A tryptophan marks this site, lying among helical hydrophobic residues with glutamates, a lysine and an arginine nearby. It belongs to the target, a putative antitoxin component of a toxin-antitoxin system from Burkholderiales, shown here as what may be a single domain.

Target sequence: MHPGAAATPDQDFAAREIILLQHSGELLGAGKVFKRVPKSRMEVHSAILDGAFPYGALLTLLSGITLLNETDLTNALGISARTLRRQREAHKKAMPADLASKTWLFAETLTKATEVFGSREKAEEWMNRHAMGLDGRRPIEMLQTAQGTEIVTDFLTRLEYDVYS

Starting minibinder, 79 residues: SEYEAARALLRAKVALLRGMPEAYRVDGDTFTLTMRYRGERHTASIDVDEYMAMSEAERAASLDRFNELLKFILARGVN

Predicted starting complex, target first:
């Protein structure tokens, strides 16, 4: 352990991860829809497998989105529009693990974009626009796969580093 | 010198845009960013002499505006 003369990259990363998960949990209704925000990605993983995140968490996330259309959102989350409509009546039911995972990844990506662009509105606008740094694709389209999500989150990290370093 | 450091910083930021020559202009020590979005032109400009004459607070505000536009140019590309 070397907490010494200056914060290490590992300490900065861990602190940012906690804040990212905290803000992502707020998008999903932490404290109202489920009890508490996991403090690490390992805890998110375990909580998903334990069924800790109900459909109400997904519904809370979607209720706060104003600039992204339903087709793009259902594609990114891997859920059909029909299934989504049916689950509006079963908000306390636990999400299956794959949907809960995609829901968390979406919330984390949106949180990161919000931090980078300074507001939720600007983040949603960016997610809906064609980006030259993503081969002309819209970020929301990239979220259909885990690989595309990683590309988007890496892009946001590199963008912030390049601009402010 | 502080002047040289400021110029080097601005050159490094503009170098991020080498693939988008229409997004920036360098005239001597004046660095200008330009982005068109839906017919509106958005610009941010820093001249090193003027920048060095600013207070620390004014410099920070000037860099914040420049960095904000740079971030949007890099995130969206030039249209």
């Amino acid at each position: 352990m070397h907490p010494g003369a200056a914060a290490t990259p590992d300490q900065d990363f861990a602190a940012r991860e906690i804040i990212l998960l905290q803000h992502s949990g707020e998008l999903l209704g932490a404290g109202k829809v489920f009890k508490r925000v996991p403090k690490s990605r390992m805890e998110v993983h375990s909580a998903i497998l334990d069924g800790a995140f109900p459909y109400g968490a997904l519904l809370t996330l979607l209720s706060g989105i104003t600039l992204l259309n339903e087709t793009d959102l259902t594609n990114a989350l891997g859920i059909s529009a029909r299934t989504l409509r049916r689950q509006r009546e079963a908000h306390k039911k636990a999400m299956p693990a794959d949907l809960a995972s995609k829901t968390w990844l979406f919330a984390e990506t949106l949180t990161k974009a919000t931090e980078v662009f300074g507001s939720r509105e600007k983040a949603e606008e960016w997610m809906n626009r064609h980006a030259m740094g993503l081969d002309g694709r819209r970020p929301i389209e990239m979220l259909q796969t885990a690989q595309g999500t990683e590309i988007v989150t890496d892009f946001l990290t590199r963008l912030e580093y390049d601009v402010y370093s | 010198s502080e002047y040289e450091a400021a110029r080097a910083l601005l050159r490094a930021k503009v170098a991020l845009l080498r693939g988008m020559p229409e997004a920036y202009r360098v005239d001597g020590d004046t660095f200008t960013l330009t982005m068109r979005y839906r017919g509106e032109r958005h610009t941010a400009s820093i001249d090193v002499d003027e920048y060095m004459a600013m207070s620390e607070a004014e410099r920070a505000a000037s860099l914040d505006r420049f960095n904000e536009l740079l971030k949007f140019i890099l995130a969206r590309g030039v249209n």

Every structure and change in binding described here is computed, not measured. The binder's third helix lies against target residues including Phe117, Trp126, Leu159 and Val163. All mutations are in the binder, and every residue numbered above 100 is the target's. Each mutant is built from and compared with the baseline, the best design so far.

Q: Binder Ala6 in the first helix and Pro21 in a loop make no lasting target contact. Is the p.Ala6Phe, p.Pro21Ala mutant a weaker or stronger predicted partner?

A: Much weaker, it appears, and the model cannot place it reliably. No lost contact explains this, though added bulk or a looser loop might disturb the binder's fold. The starting design remains the baseline.

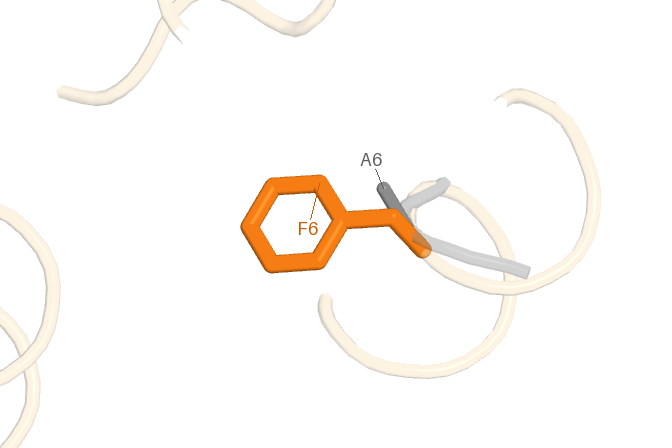
The p.Ala6Phe site overlaid on the baseline pose, with the old side chain gray, the new one orange, and no target residue (blue in these close-ups) near enough to draw. Here and below, any dashes link polar atoms that lie close in one sampled model; the text counts only contacts that most of the models share.

Q: In the third helix, Lys71 lies against target Val116 and Leu159 and hydrogen-bonds to Tyr164 and the Val116 backbone. Phe72 rests on Phe117 and Lys122. Is p.Lys71Ser with p.Phe72Met better, worse or a tie?

A: Far worse in the prediction, with no dependable binding position. Serine lacks lysine's reach and methionine lacks a ring, so either could undermine the interface.

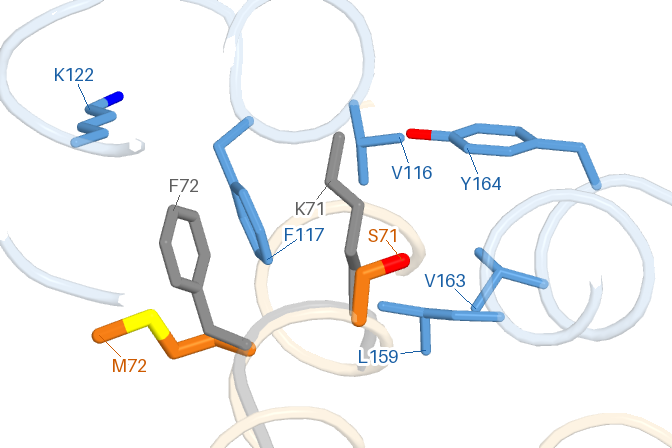
Mutations p.Lys71Ser and p.Phe72Met overlaid on the baseline pose, near target Val116, Phe117, Lys122 and Tyr164.

Q: Leu16 in the first helix touches target Asp162, while terminal Asn79 has no regular partner. Do p.Leu16Ile and p.Asn79Tyr give better predicted affinity?

A: No, much poorer, and the docking becomes uncertain. Isoleucine branches closer to the backbone and may fit this helix less well, but the tyrosine could equally be responsible.

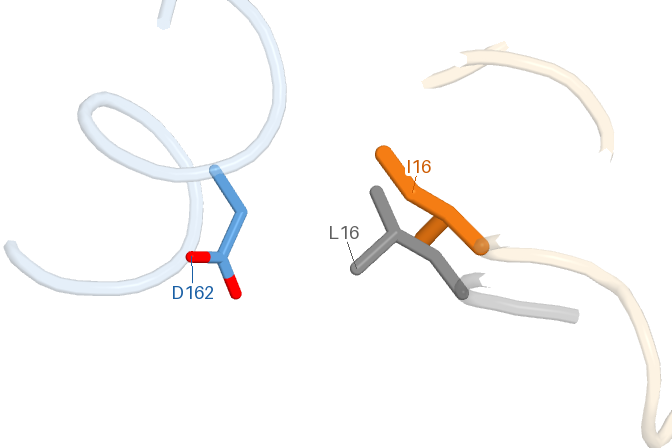
Mutation p.Leu16Ile beside target Asp162.

Q: Tyr37 in the second strand grazes target Arg129, and Lys71 contacts Val116, Leu159 and Tyr164. Can p.Tyr37Phe with p.Lys71Ala out-bind the baseline in the model?

A: No, it falls far short and has no trustworthy placement. Both mutants that shorten Lys71 fare badly, suggesting that its length matters, although each carries a second mutation.

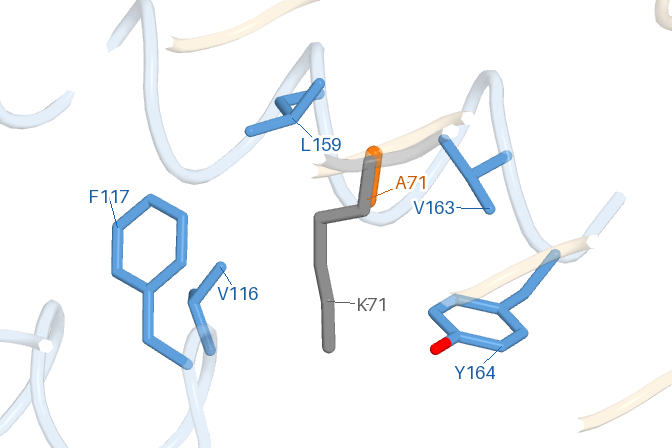
Mutation p.Lys71Ala overlaid on the baseline pose, near target Val116, Leu159 and Tyr164.

Q: Leu9 in the first helix brushes target Ser165. In the third, Leu63 has no partner, while Arg76 forms a salt bridge with Glu125 but sits near the like-charged Arg129. Do p.Leu9Met, p.Leu63Met and p.Arg76Phe make a better or worse binder?

A: A far better predicted binder, and the new baseline. Phe76 nestles against Phe117, Glu125, Trp126 and Arg129, with a backbone hydrogen bond to Arg129. Lys71 gains a salt bridge with Glu160. Neither methionine keeps a target contact, so the likeliest explanation is that the ring adds buried surface and removes charge repulsion, though its effect is not isolated.

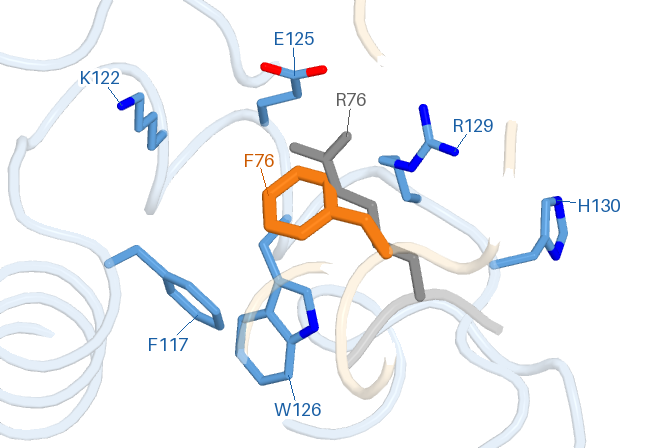
Mutation p.Arg76Phe among target Phe117, Glu125, Trp126 and Arg129.

Q: Thr43 in the third strand and Val78 in the terminal loop have no persistent target contacts. Is it true that p.Thr43Ile with p.Val78Pro would impair recognition?

A: Not true; predicted recognition improves, and both mutations join the baseline. Neither new residue engages the target, so the contacts leave the gain unexplained. Isoleucine suits strands and proline stiffens loops, which might steady the binder.

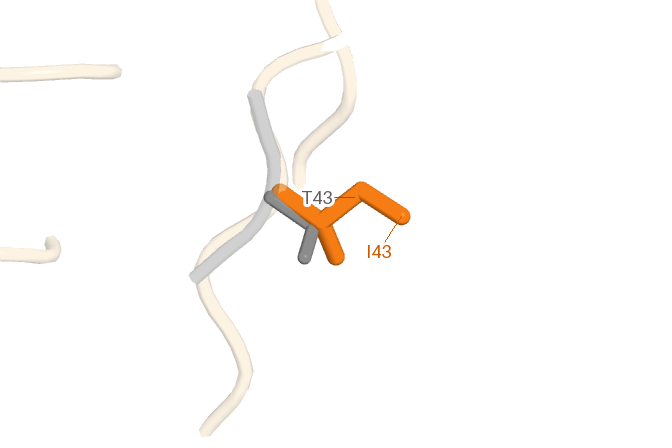
The p.Thr43Ile site, with no target residue near enough to draw.

Q: Loop residue Arg38 now forms salt bridges with target Glu121 and Glu125, and Phe72 rests on Phe117 and Lys122. Is the p.Arg38Ile, p.Phe72Tyr mutant a weaker or stronger partner?

A: Much weaker, the model indicates. Ile38 only skims Arg129. Tyr72 keeps the ring contacts and hydrogen-bonds to the Phe117 backbone, but Phe76 loses its backbone bond to Arg129. Giving up two salt bridges probably accounts for part of the drop.

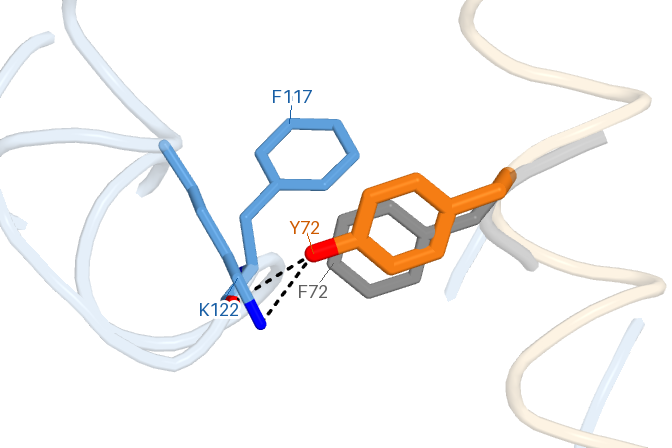
Mutation p.Phe72Tyr beside target Phe117 and Lys122.

Q: Along the third helix, Leu70 touches target Val163, Ala75 meets Phe117 and hydrogen-bonds through its backbone to Trp126, and Phe76 covers Phe117, Glu125, Trp126 and Arg129. How would you tag p.Leu70Val, p.Ala75Tyr and p.Phe76Glu together: better, worse or tie?

A: Far worse by prediction, with no convincing complex. Valine shortens a hydrophobic contact, tyrosine may crowd alanine's space, and glutamate brings negative charge toward Glu125. Any of these could contribute.

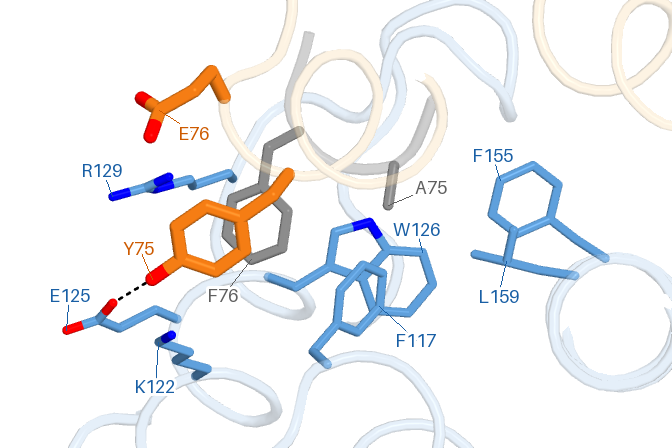
Mutations p.Ala75Tyr and p.Phe76Glu near target Phe117, Glu125, Trp126 and Arg129.

Q: Leu16 touches target Asp162, Tyr37 now leans on Glu125 and hydrogen-bonds to it, and Phe72 meets Phe117 and Lys122. Do p.Leu16Lys, p.Tyr37Trp and p.Phe72Met improve computed affinity?

A: No, it is much poorer. Lys16 adds a salt bridge with Asp162, but Trp37 touches Glu125 without the hydrogen bond, and Met72 keeps only Lys122. The new charge pair apparently cannot offset those losses.

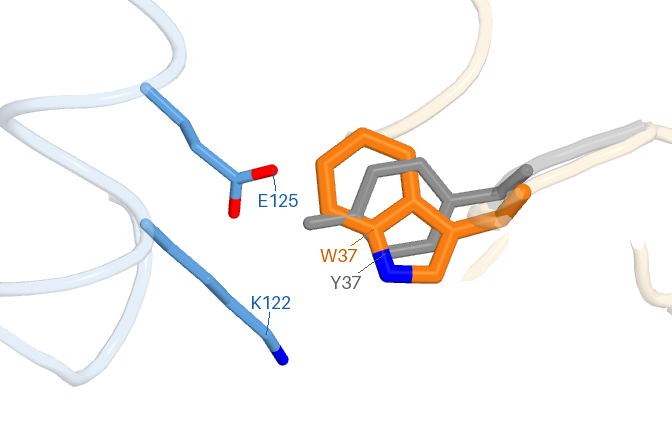
Mutation p.Tyr37Trp near target Lys122 and Glu125.

Q: Lys13 in the first helix hydrogen-bonds to the target's Val163 backbone. In the third, Asn67 lies against Val163 and Tyr164, and Leu74 against Leu159. Can p.Lys13Tyr, p.Asn67Phe and p.Leu74Trp together out-bind the baseline?

A: No, the mutant is predicted to fall far short, and its position is unresolved. Three large rings may overfill this part of the interface, and the lysine's hydrogen-bonding amine is gone.

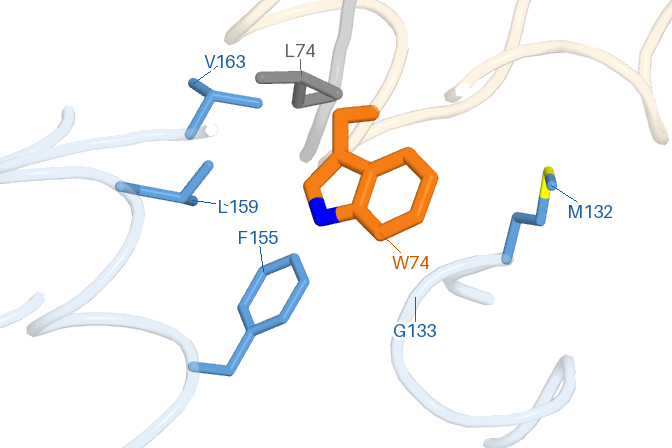
Mutation p.Leu74Trp near target Met132, Phe155, Leu159 and Val163.

Q: Glu68 in the third helix grazes target Tyr164. Lys71 lies along Val116, Leu159 and Val163, bonding to Glu160 and the Val116 backbone, while Phe72 meets Phe117 and Lys122. Do p.Glu68Arg, p.Lys71Arg and p.Phe72Leu make a better or worse binder?

A: A far worse one, as modelled. Arg68 finds no partner. Arg71 preserves both polar bonds but no longer rests against Val116, and Leu72 loses Phe117, as methionine does. Keeping the charge at 71 seems insufficient when the surrounding hydrophobic fit erodes.

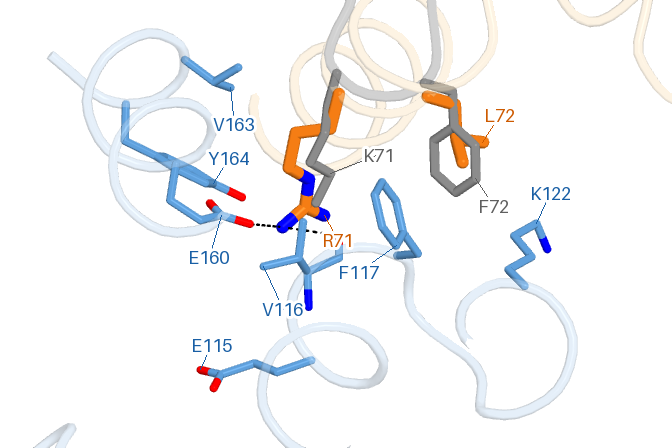
Mutations p.Lys71Arg and p.Phe72Leu near target Val116, Phe117, Lys122 and Glu160.

Q: Asn67 contacts target Val163 and Tyr164, and Ala75 contacts Phe117 and bonds to Trp126. Would p.Asn67Met with p.Ala75Pro impair recognition?

A: Yes, predicted recognition suffers greatly, and no clear binding arrangement emerges. Proline lacks the backbone hydrogen a helix needs and may distort this stretch, though methionine's share is unknown.

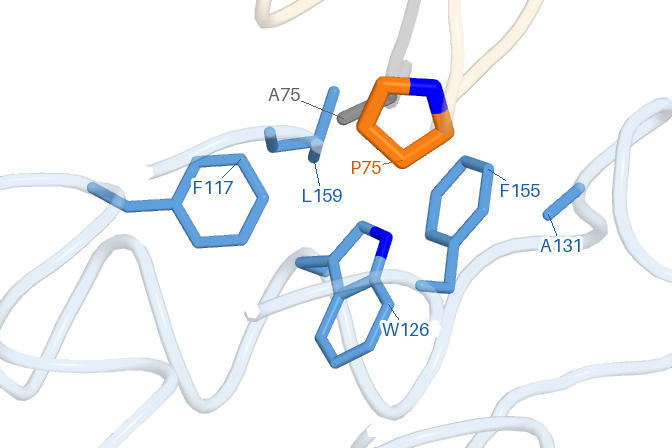
Mutation p.Ala75Pro near target Phe117, Trp126 and Leu159.

Q: Glu68 lightly touches target Tyr164, and Phe76 sits among Phe117, Glu125, Trp126 and Arg129. Is the p.Glu68Lys, p.Phe76Tyr mutant a weaker or stronger partner?

A: Weaker, according to the prediction. Lys68 still grazes Tyr164. Tyr76 retains the phenylalanine's contacts and adds hydrogen bonds to Glu125 and the Lys122 backbone, so the contacts do not explain the decline. Burying a hydroxyl or reversing the charge at 68 may carry a cost.

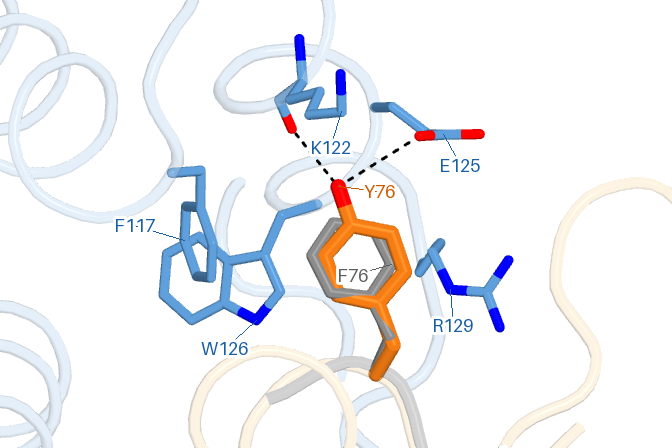
Mutation p.Phe76Tyr among target Phe117, Lys122, Glu125, Trp126 and Arg129.

Q: His42 in the third strand and Met63 make no sustained target contact, while Phe76 reaches Phe117, Glu125, Trp126 and Arg129. Are p.His42Glu, p.Met63Leu and p.Phe76Asn together better, worse or a tie?

A: Far worse in the model, and the binder shifts. Glu42 forms a salt bridge with Lys122, but Asn76 touches and hydrogen-bonds only to Arg129. Leu63 has no partner. Leu16 moves from Asp162 to Val163, Glu68 meets Phe117 and Gly118, and Ala75 loses its bond to Trp126. The ring at 76 probably helps hold the helix in place.

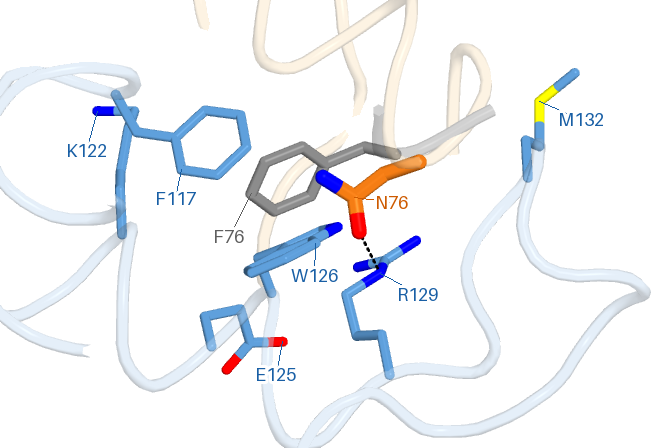
Mutation p.Phe76Asn near target Phe117, Trp126 and Arg129.

Q: Thr34 in the second strand has no target partner, and Phe72 rests on Phe117 and Lys122. Do p.Thr34Ser and p.Phe72Tyr give better predicted affinity?

A: No, poorer. Ser34 remains uninvolved. Tyr72 keeps both contacts and hydrogen-bonds to Lys122 and the Phe117 backbone, yet Phe76 and Asn79 lose their backbone bonds to Arg129. Both Tyr72 mutants lose that Phe76 bond, suggesting that the hydroxyl nudges the end of the helix. The steeper drop with p.Arg38Ile also hints at the value of Arg38.

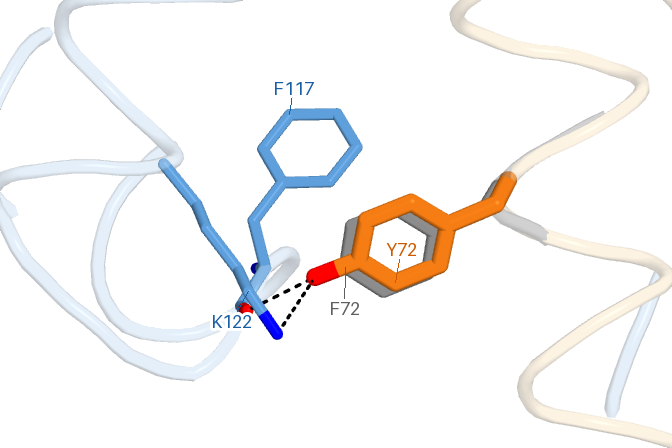
Mutation p.Phe72Tyr with target Phe117 and Lys122.

Q: Tyr37 hydrogen-bonds to target Glu125, while Ala75 and Phe76 both engage Phe117 and Trp126. Can p.Tyr37His, p.Ala75Ile and p.Phe76Ile together out-bind the baseline?

A: No, predicted binding falls far short, and the model settles on no credible placement. Adjacent isoleucines may strain the helix, adding bulk at 75 and removing the ring at 76. Histidine may also be too short for Glu125.

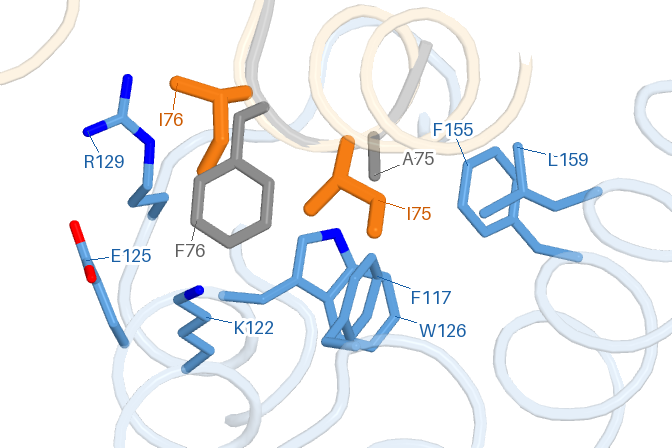
Mutations p.Ala75Ile and p.Phe76Ile overlaid on the baseline pose, near target Phe117, Trp126 and Arg129.

Q: Lys13 hydrogen-bonds to the target's Val163 backbone, and Arg38 pairs with Glu121 and Glu125. Is it true that p.Lys13Val with p.Arg38Gln would impair recognition?

A: True, and severely so in the prediction. Val13 loses contact and Gln38 merely brushes Glu125. Leu16 also lets go of Asp162, Asn67 of Tyr164, and Leu70 of Val163. The two long, positive side chains plausibly secure opposite edges of the interface.

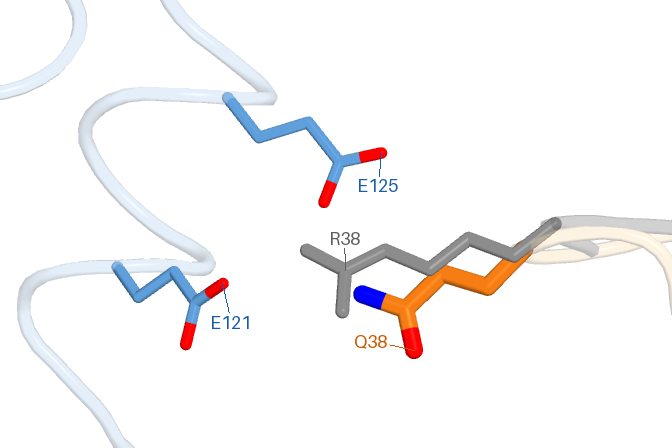
Mutation p.Arg38Gln near target Glu121 and Glu125.

The best design carries p.Leu9Met, p.Thr43Ile, p.Leu63Met, p.Arg76Phe and p.Val78Pro. It is predicted to bind far better than the start, with a confidently modelled interface.

Final sequence: SEYEAARAMLRAKVALLRGMPEAYRVDGDTFTLTMRYRGERHIASIDVDEYMAMSEAERAASMDRFNELLKFILAFGPN

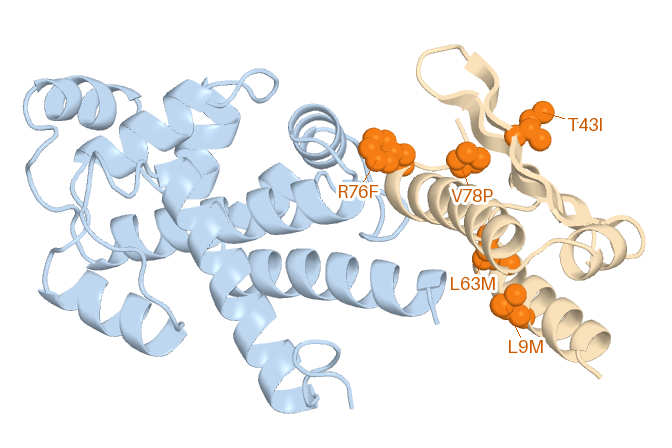
The whole final complex, with the target pale blue, the binder pale orange and side chains that differ from the start as orange spheres.

Because the mutations come in groups, preferences at single positions are inferences. The predictions favor a third helix with phenylalanines at 72 and 76 against target Phe117, the second also reaching Trp126 and Arg129, and a small alanine at 75. Leu70 and Leu74 cover Val163 and Leu159, with Asn67 beside Tyr164. Lysine suits 71, laying its chain along hydrophobic residues while bonding to Glu160 and the Val116 backbone.

At the edges, the predictions favor Arg38 and Tyr37 facing the target's glutamates, Lys13 reaching the Val163 backbone, and Leu16 against Asp162. They disfavor mutants with bulk or proline at 75, a shortened side chain at 71, no ring at 72 or 76, or no positive charge at 13 or 38. Extra hydrogen bonds or salt bridges are no guarantee of better predicted binding here, and even tyrosine at 72 or 76 appears only in mutants that trail the phenylalanine baseline.